# Designing a nanobody against H/ACA ribonucleoprotein complex subunit 2

This site on H/ACA ribonucleoprotein complex subunit 2 mixes oily and charged chemistry. Leucines, a proline and a tryptophan lie among acidic and basic side chains, so a binder must cover nonpolar surface without stranding charges away from water or a partner. All structures and binding changes here are computed predictions, and none has been checked by experiment.

Target sequence: MDNKKGEKTEEKSRAWPKADNQMQKQILDLCNQAVLYKQLKKGANESTKSLNRGVADLIILAADTEPLEIILHLPLLCEDKNVPYVYVGKQADLGRACGVSRNIVAAVILHHPDSQLQSQINEMKDKVEQLLL

Starting nanobody: QVQLQESGGGLVQPGGSLRLSCAASGFTIYDYHMSWVRQAPGEGREWVSSIRRITGKTYYADSVKGRFTIARDNVKNTLYLLMDSLKSDDTAVYYCARREIYYPEYQSWGQGTQVTVSS

Computed backbone of the complex, before any changes:
């Protein structure tokens, strides 16, 4: 017999770490700026390529991705490459921040030498890294 | 079965040194983010240091930076914390813990080893 009444404990989400509302706004604003500076790529495949090439500064994932398994290789790859990663709540919000009308499950902020966004990217990387400790 | 066992604690004078060990079994420490966490009497747990899976990048709390060194021996499957220039504020029970990639909690902890720094 299944022990259903004792299993109403809170289900743990594999979409970790997740930004709070304030941090999410900052992340999405940074993504929008990165689009303008051509320092953003969209999608899980482009994120994977950027990580493997060593040009990824920050990976942003959507926590409402269904099934979540389609992006779960990205946290592992980020850990292997020592790249910070963080979830925002909705693919729709990430898509808008990236300048497209479609849902986006993953995005990568690229490292560019002499980037005008360097201090903002570094500040966000530091905040995200604290979540990952 | 996953197990962690700390050792190497003891009584030491201020300015002294200790090396803590954490023997791991049931998993390979190379594959996991590993941490040292300490708990002083009457206080909550305080993160001390971590070593990232695979790459071995190290991280330290500001209170211990420059004095403590985290290291791992993948052959012995053992995590270390080398503590130099110990201060009375370092007095605590020291735990090693394994981080999960997809979840915020440390699911595997050792029983802890006592470090006491007193003059």

Numbering is sequential along each chain and follows no antibody scheme. The nanobody meets the target mainly through its CDR2 and CDR3 loops. Each variant is made from, and compared with, the template, meaning the best design so far.

## 1. Pro104Met

Q: What is the binding consequence of Pro104Met?

A: Reduced binding is predicted. The binder's Pro104, in CDR3, rests against target Trp16. Methionine does too, and binder Arg52 gains a salt bridge to target Glu129, so the contacts do not explain the loss. Proline's rigid ring may help shape the loop. The template is unchanged.

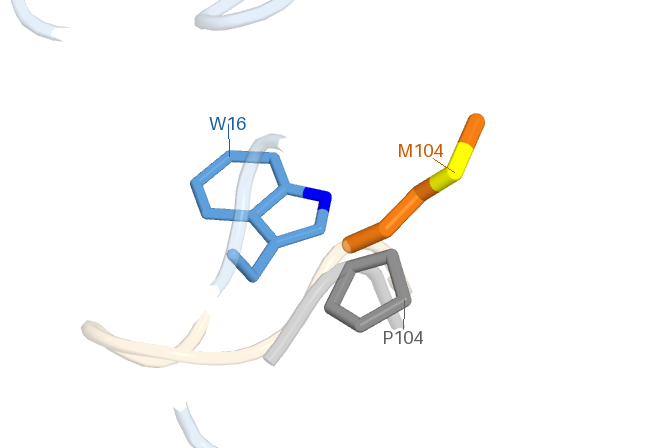
Pro104Met beside target Trp16, with the old side chain gray, the new one orange and target residues blue. Each close-up shows one of several predicted models, with close polar atoms joined by dashes; the text goes by what most predictions agree on, which may be fewer bonds.

## 2. Tyr103Phe

Q: If Tyr103Phe is made, does the binder lose grip on the target?

A: No, its predicted grip stays about the same. Either ring at this CDR3 position lies against target Lys12, Ser13 and Arg14, which suggests that the tyrosine hydroxyl adds little. The template keeps tyrosine.

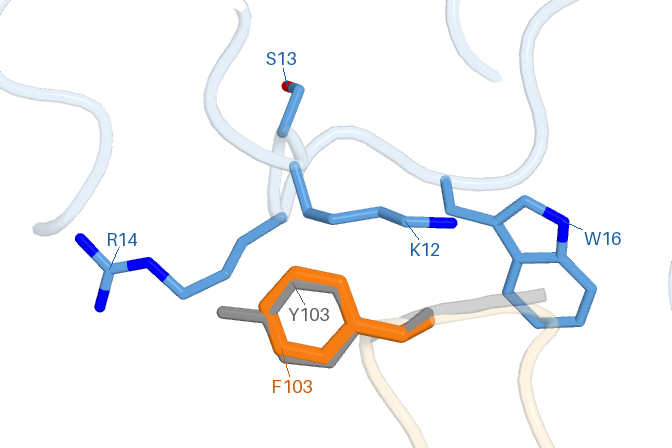
Tyr103Phe with target Lys12, Ser13, Arg14 and Trp16.

## 3. Arg52Gln/Tyr102Phe/Tyr103Thr

Q: Is the interaction likely to be reinforced by Arg52Gln/Tyr102Phe/Tyr103Thr?

A: No, it is predicted to be severely undermined. In the template, CDR2's Arg52 forms a salt bridge with target Glu79 and a hydrogen bond with Asn82. Binder Tyr102 lies against target Arg14, Leu72, Pro75 and Leu76 and hydrogen-bonds to the Leu72 backbone. The variant cannot be placed reliably on the target. It gives up a charge, a hydroxyl and the ring at 103 together, so no single loss can be blamed. The template stands.

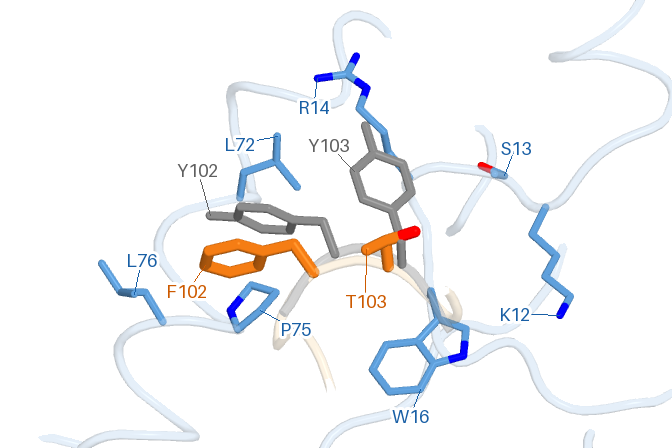
Tyr102Phe/Tyr103Thr with target Lys12, Arg14, Leu72, Pro75 and Leu76.

## 4. Pro104Val

Q: Does Pro104Val raise, lower or preserve binding?

A: It lowers predicted binding sharply. Proline's contact with target Trp16 gives way to a complex too uncertain to interpret. Valine is nonpolar and similar in size, which again suggests that proline's backbone constraint matters. Proline stays.

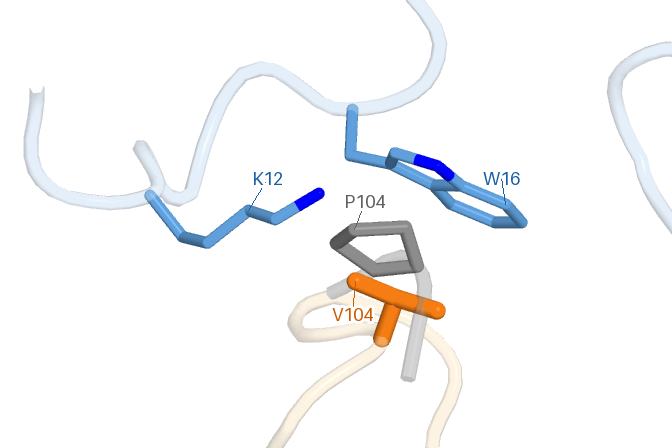
Pro104Val with target Lys12 and Trp16.

## 5. His33Phe/Arg99Pro/Ile101Val

Q: Does the His33Phe/Arg99Pro/Ile101Val variant hold onto the target as well as the template?

A: No, it is predicted to hold on far less well. In the template, CDR1's His33 only grazes target Leu132 and Leu133. CDR3's Arg99 hydrogen-bonds to their backbone and leans on target Trp16, while binder Ile101 meets target Leu76. No dependable binding geometry emerges for the variant. Proline cannot supply arginine's hydrogen bonds, a plausible cause that this combination does not isolate. The variant is dropped.

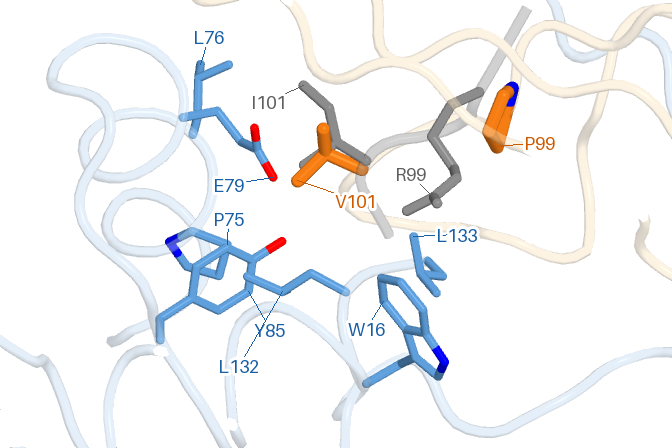
Arg99Pro/Ile101Val with target Trp16, Leu76, Leu132 and Leu133.

## 6. Pro104Trp

Q: Does Pro104Trp strengthen the binder's hold?

A: No, predicted binding gets much weaker. A large ring might seem a good partner for target Trp16, which proline touches, but the variant has no trustworthy placement. Added bulk and lost backbone constraint could both contribute. The template keeps proline.

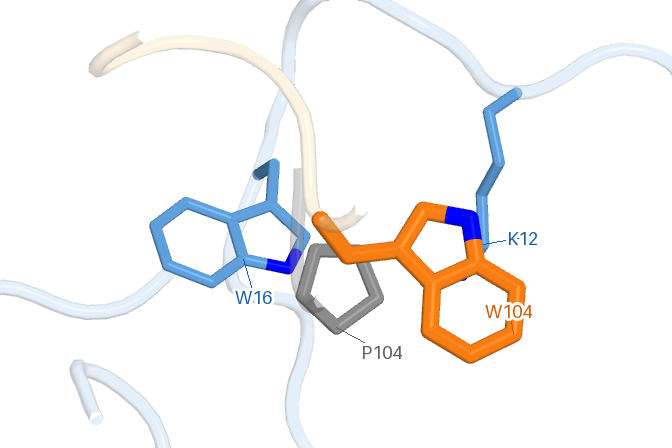
Pro104Trp with target Lys12 and Trp16.

## 7. Lys57Val

Q: What does Lys57Val mean for binding?

A: Reduced binding is predicted. CDR2's Lys57 brushes target Asn82 and Glu129, whereas valine brushes only Asn82. Opposite charges attract even without close contact, so a long, positive side chain may be useful near this glutamate. Lysine stays.

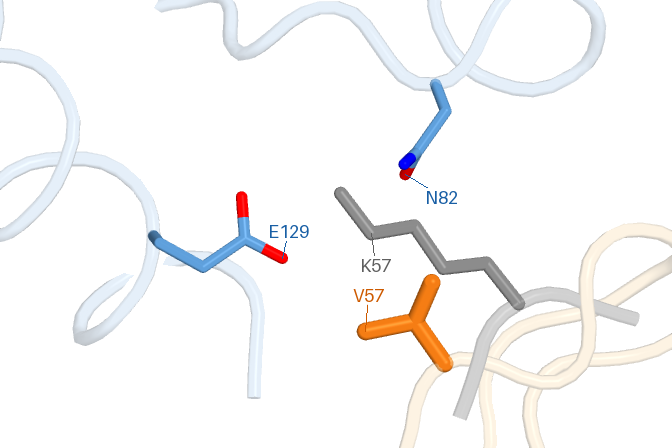
Lys57Val with target Asn82 and Glu129.

## 8. Gln107Asp

Q: If Gln107Asp is made, does the binder lose grip on the target?

A: No, its predicted grip tightens. CDR3's Gln107 skims target Lys12, and aspartate makes no lasting target contact. Elsewhere, binder Ile101 gains contact with target Glu79. Longer-range attraction to the lysine or a small loop adjustment is possible, but the contacts give no clear explanation. This variant becomes the template.

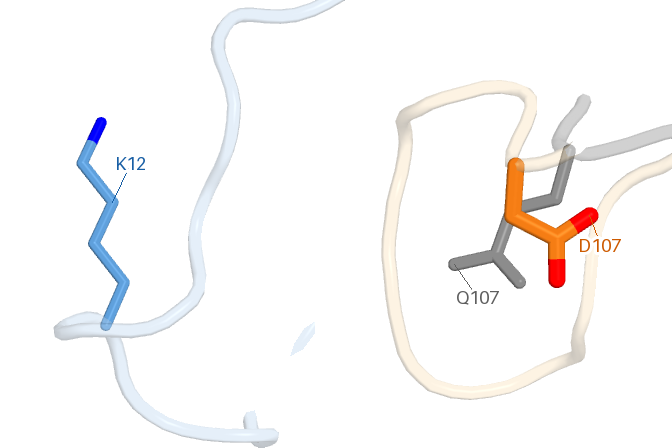
Gln107Asp with target Lys12.

## 9. Tyr103His

Q: Is Tyr103His likely to reinforce the interaction?

A: No, it is expected to undermine it. The template's Tyr103 rests on target Ser13 and Arg14, while histidine makes only glancing contact with Lys12, Ser13 and Trp16. Since phenylalanine is tolerated, this target loop seems to prefer a larger, less polar ring than histidine's. Tyrosine stays.

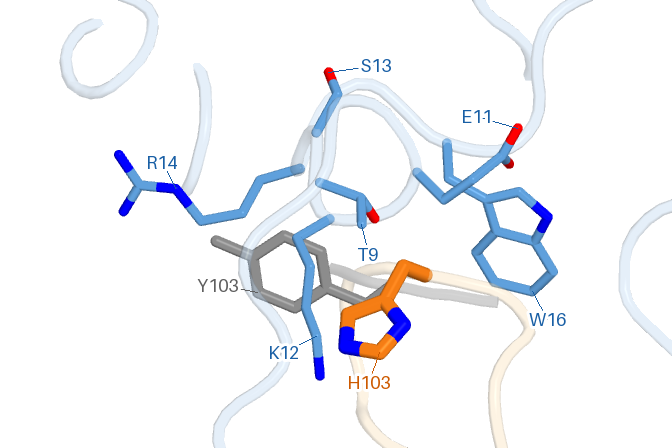
Tyr103His with target Lys12, Ser13, Arg14 and Trp16.

## 10. His33Phe

Q: Does His33Phe raise, lower or preserve binding?

A: It raises predicted binding. In the current template, His33 sits against target Leu133, and phenylalanine keeps that partner. A wholly nonpolar ring probably suits leucine better. The result also suggests that the loss in variant 5 comes from its other substitutions, although the template differs. His33Phe joins Gln107Asp in the template.

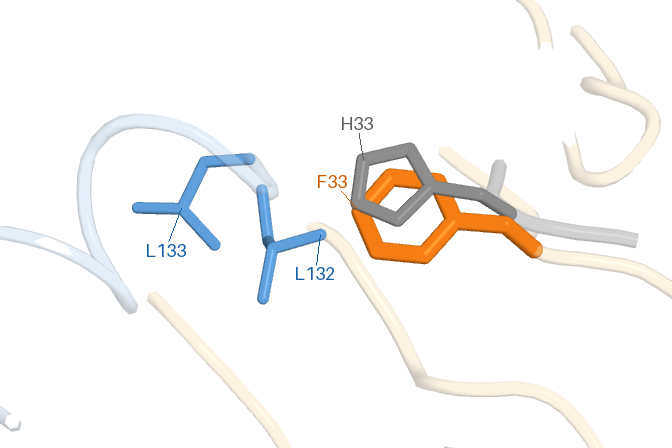
His33Phe with target Leu132 and Leu133.

## 11. Arg52Phe/Arg99Ile/Pro104Phe

Q: Does the Arg52Phe/Arg99Ile/Pro104Phe variant hold on as well as the template?

A: No, its predicted hold is far weaker. The template's Arg52 forms salt bridges with target Glu79 and Glu129. Binder Arg99 hydrogen-bonds to the end of the target chain and, like Pro104, touches target Trp16. The variant finds no convincing fit. Its nonpolar replacements cannot make the arginines' polar contacts, but losing proline could also account for the result. The template stands.

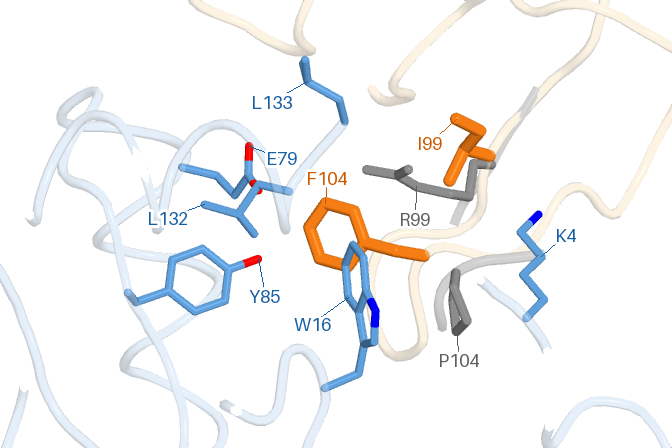
Arg99Ile/Pro104Phe, with the variant laid onto the earlier design's pose, beside target Trp16, Glu79, Leu132 and Leu133.

## 12. Tyr59Arg/Tyr102Thr/Tyr103Leu

Q: Does Tyr59Arg/Tyr102Thr/Tyr103Leu strengthen the binder's hold?

A: No, computed binding gets far weaker. In the template, CDR2's Tyr59 lies against target Glu129 and Leu133 and hydrogen-bonds to the glutamate. Binder Tyr102 and Tyr103 together cover target Lys12, Arg14, Leu72 and Pro75. The variant's position on the target is uncertain. Losing so much aromatic surface probably hurts, though each ring's share is unknown. The tyrosines stay.

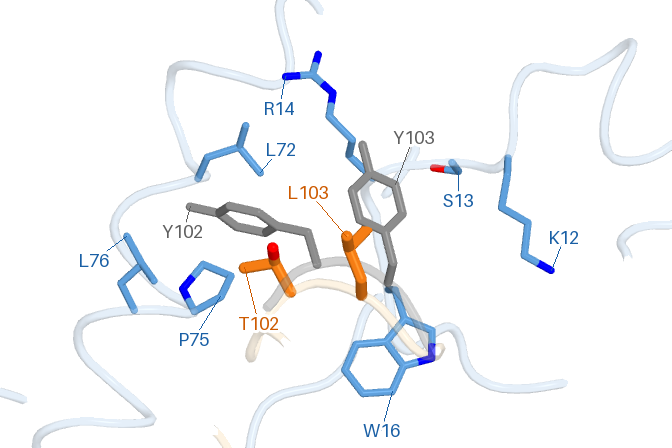
Tyr102Thr/Tyr103Leu with target Lys12, Arg14, Leu72 and Pro75.

## 13. Arg99Leu

Q: What is the binding consequence of Arg99Leu?

A: Greatly reduced binding is predicted. Binder Arg99 both leans on target Trp16 and hydrogen-bonds to the backbone of Leu132 and Leu133. With leucine, no reliable complex emerges. Its shorter, uncharged side chain donates no hydrogen bonds, so arginine's reach and polar tip probably matter. Arginine stays.

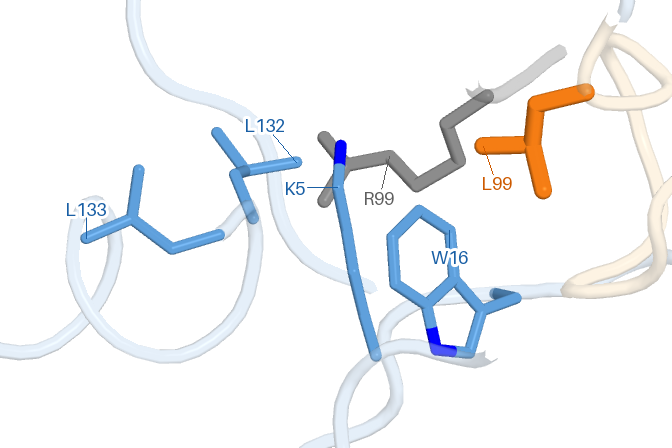
Arg99Leu with target Lys5, Trp16, Leu132 and Leu133.

## 14. Ile101Glu

Q: If Ile101Glu is made, does the binder lose grip on the target?

A: Yes, its predicted grip loosens greatly. The template's Ile101 nestles against target Pro75, Leu76 and Glu79. Glutamate keeps only the Glu79 contact, bringing negative charges together. The binder shifts: its Arg52 loses the salt bridge to target Glu79, its Arg99 leaves target Trp16, and its Tyr102 leaves target Arg14. Repulsion and lost nonpolar contact are the likely causes. Isoleucine stays.

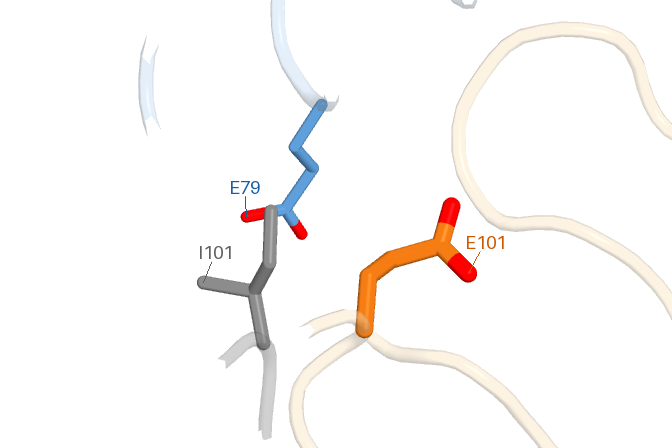
Ile101Glu beside target Glu79, with the old binder laid onto the new pose.

## 15. Ile54Gly/Thr55Tyr/Glu100Asp

Q: Is the interaction likely to be reinforced by Ile54Gly/Thr55Tyr/Glu100Asp?

A: Yes, it is predicted to be reinforced. CDR2's Thr55 only skims target Glu79, Asp80 and Asn82. Tyrosine rests on Asn82, and its backbone hydrogen-bonds to the backbone of Glu79. Both before and after, binder position 54 grazes target Asp80, and CDR3 position 100 has no lasting target contact.

Elsewhere, binder Arg52 gains contact with target Leu132, and binder Arg53 and Tyr102 with target Leu76. Glycine's flexibility may let the loop settle while tyrosine adds surface, but the credit belongs to the set. All three substitutions enter the template.

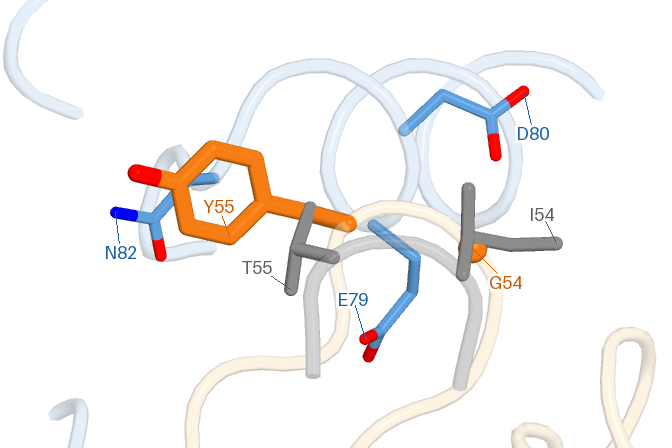
Ile54Gly/Thr55Tyr with target Glu79, Asp80 and Asn82.

## 16. Phe33Leu/Arg52Lys/Tyr102His

Q: Does Phe33Leu/Arg52Lys/Tyr102His raise, lower or preserve binding?

A: It lowers predicted binding steeply. Binder Leu33 gives up phenylalanine's contact with target Leu133 and just brushes Leu132. Binder Lys52 keeps the salt bridge to target Glu79 and adds one to Glu129, but loses arginine's hydrogen bond and packing with Leu132. Binder His102 loses target Leu76 and the hydrogen bond to Leu72, and binder Tyr55 loses its backbone hydrogen bond. These losses probably add up, though their shares cannot be separated. The template stands.

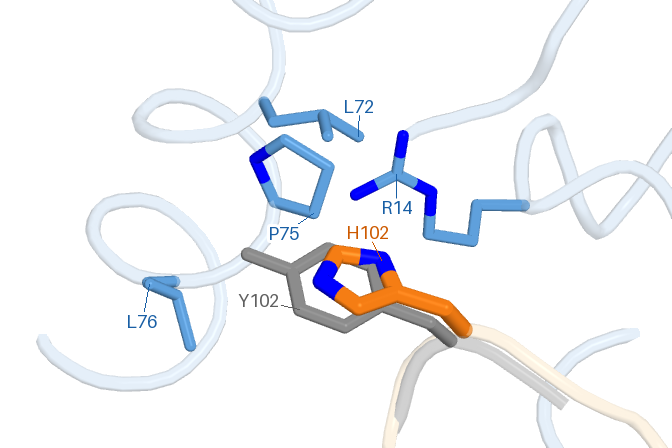
Tyr102His with target Arg14, Leu72, Pro75 and Leu76.

## The resulting design

The best design overall is variant 15, carrying His33Phe/Ile54Gly/Thr55Tyr/Glu100Asp/Gln107Asp. It is predicted to bind far better than the starting nanobody, and its interface is modelled with confidence.

Final sequence: QVQLQESGGGLVQPGGSLRLSCAASGFTIYDYFMSWVRQAPGEGREWVSSIRRGYGKTYYADSVKGRFTIARDNVKNTLYLLMDSLKSDDTAVYYCARRDIYYPEYDSWGQGTQVTVSS

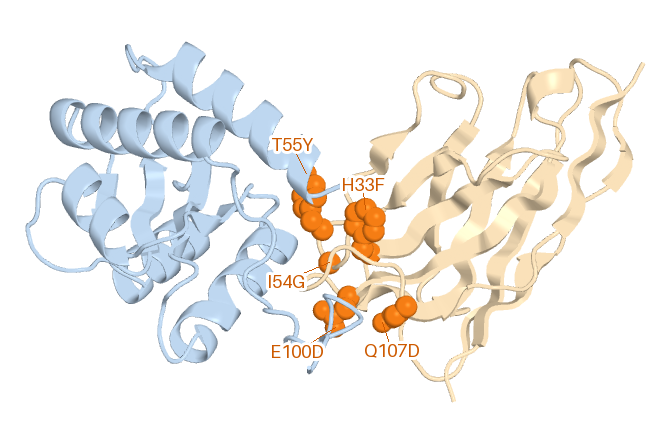
The whole final complex, with the target pale blue, the binder pale orange and side chains that differ from the start as orange spheres.

## What this target wants from a binder

In CDR3, the predictions favor arginine at 99, linking target Trp16 to the backbone of Leu132 and Leu133, and proline at 104 beside that tryptophan. They favor nonpolar isoleucine at 101 against target Pro75 and Leu76, and tyrosine or phenylalanine at 103 along the target's Lys12 to Arg14 loop. Binder Tyr102 spans target Arg14 and the helix bearing Leu72, though it is only ever replaced in combination. Binder Glu105 pairs with target Lys12, and aspartate is preferred to glutamine at 107 for unclear reasons.

In the other loops, the predictions favor phenylalanine at 33 against target Leu133, and the binder's Gly54 and Tyr55 as a set with CDR3's Asp100. The target's acidic Glu79 and Glu129 are met by positive side chains at binder positions 52 and 57, supported by binder Arg53 and Tyr59.

The predictions argue against placing an acid at binder position 101, replacing the proline at 104, putting histidine at 103, or trading the positive side chains at 57 and 99 for purely nonpolar ones.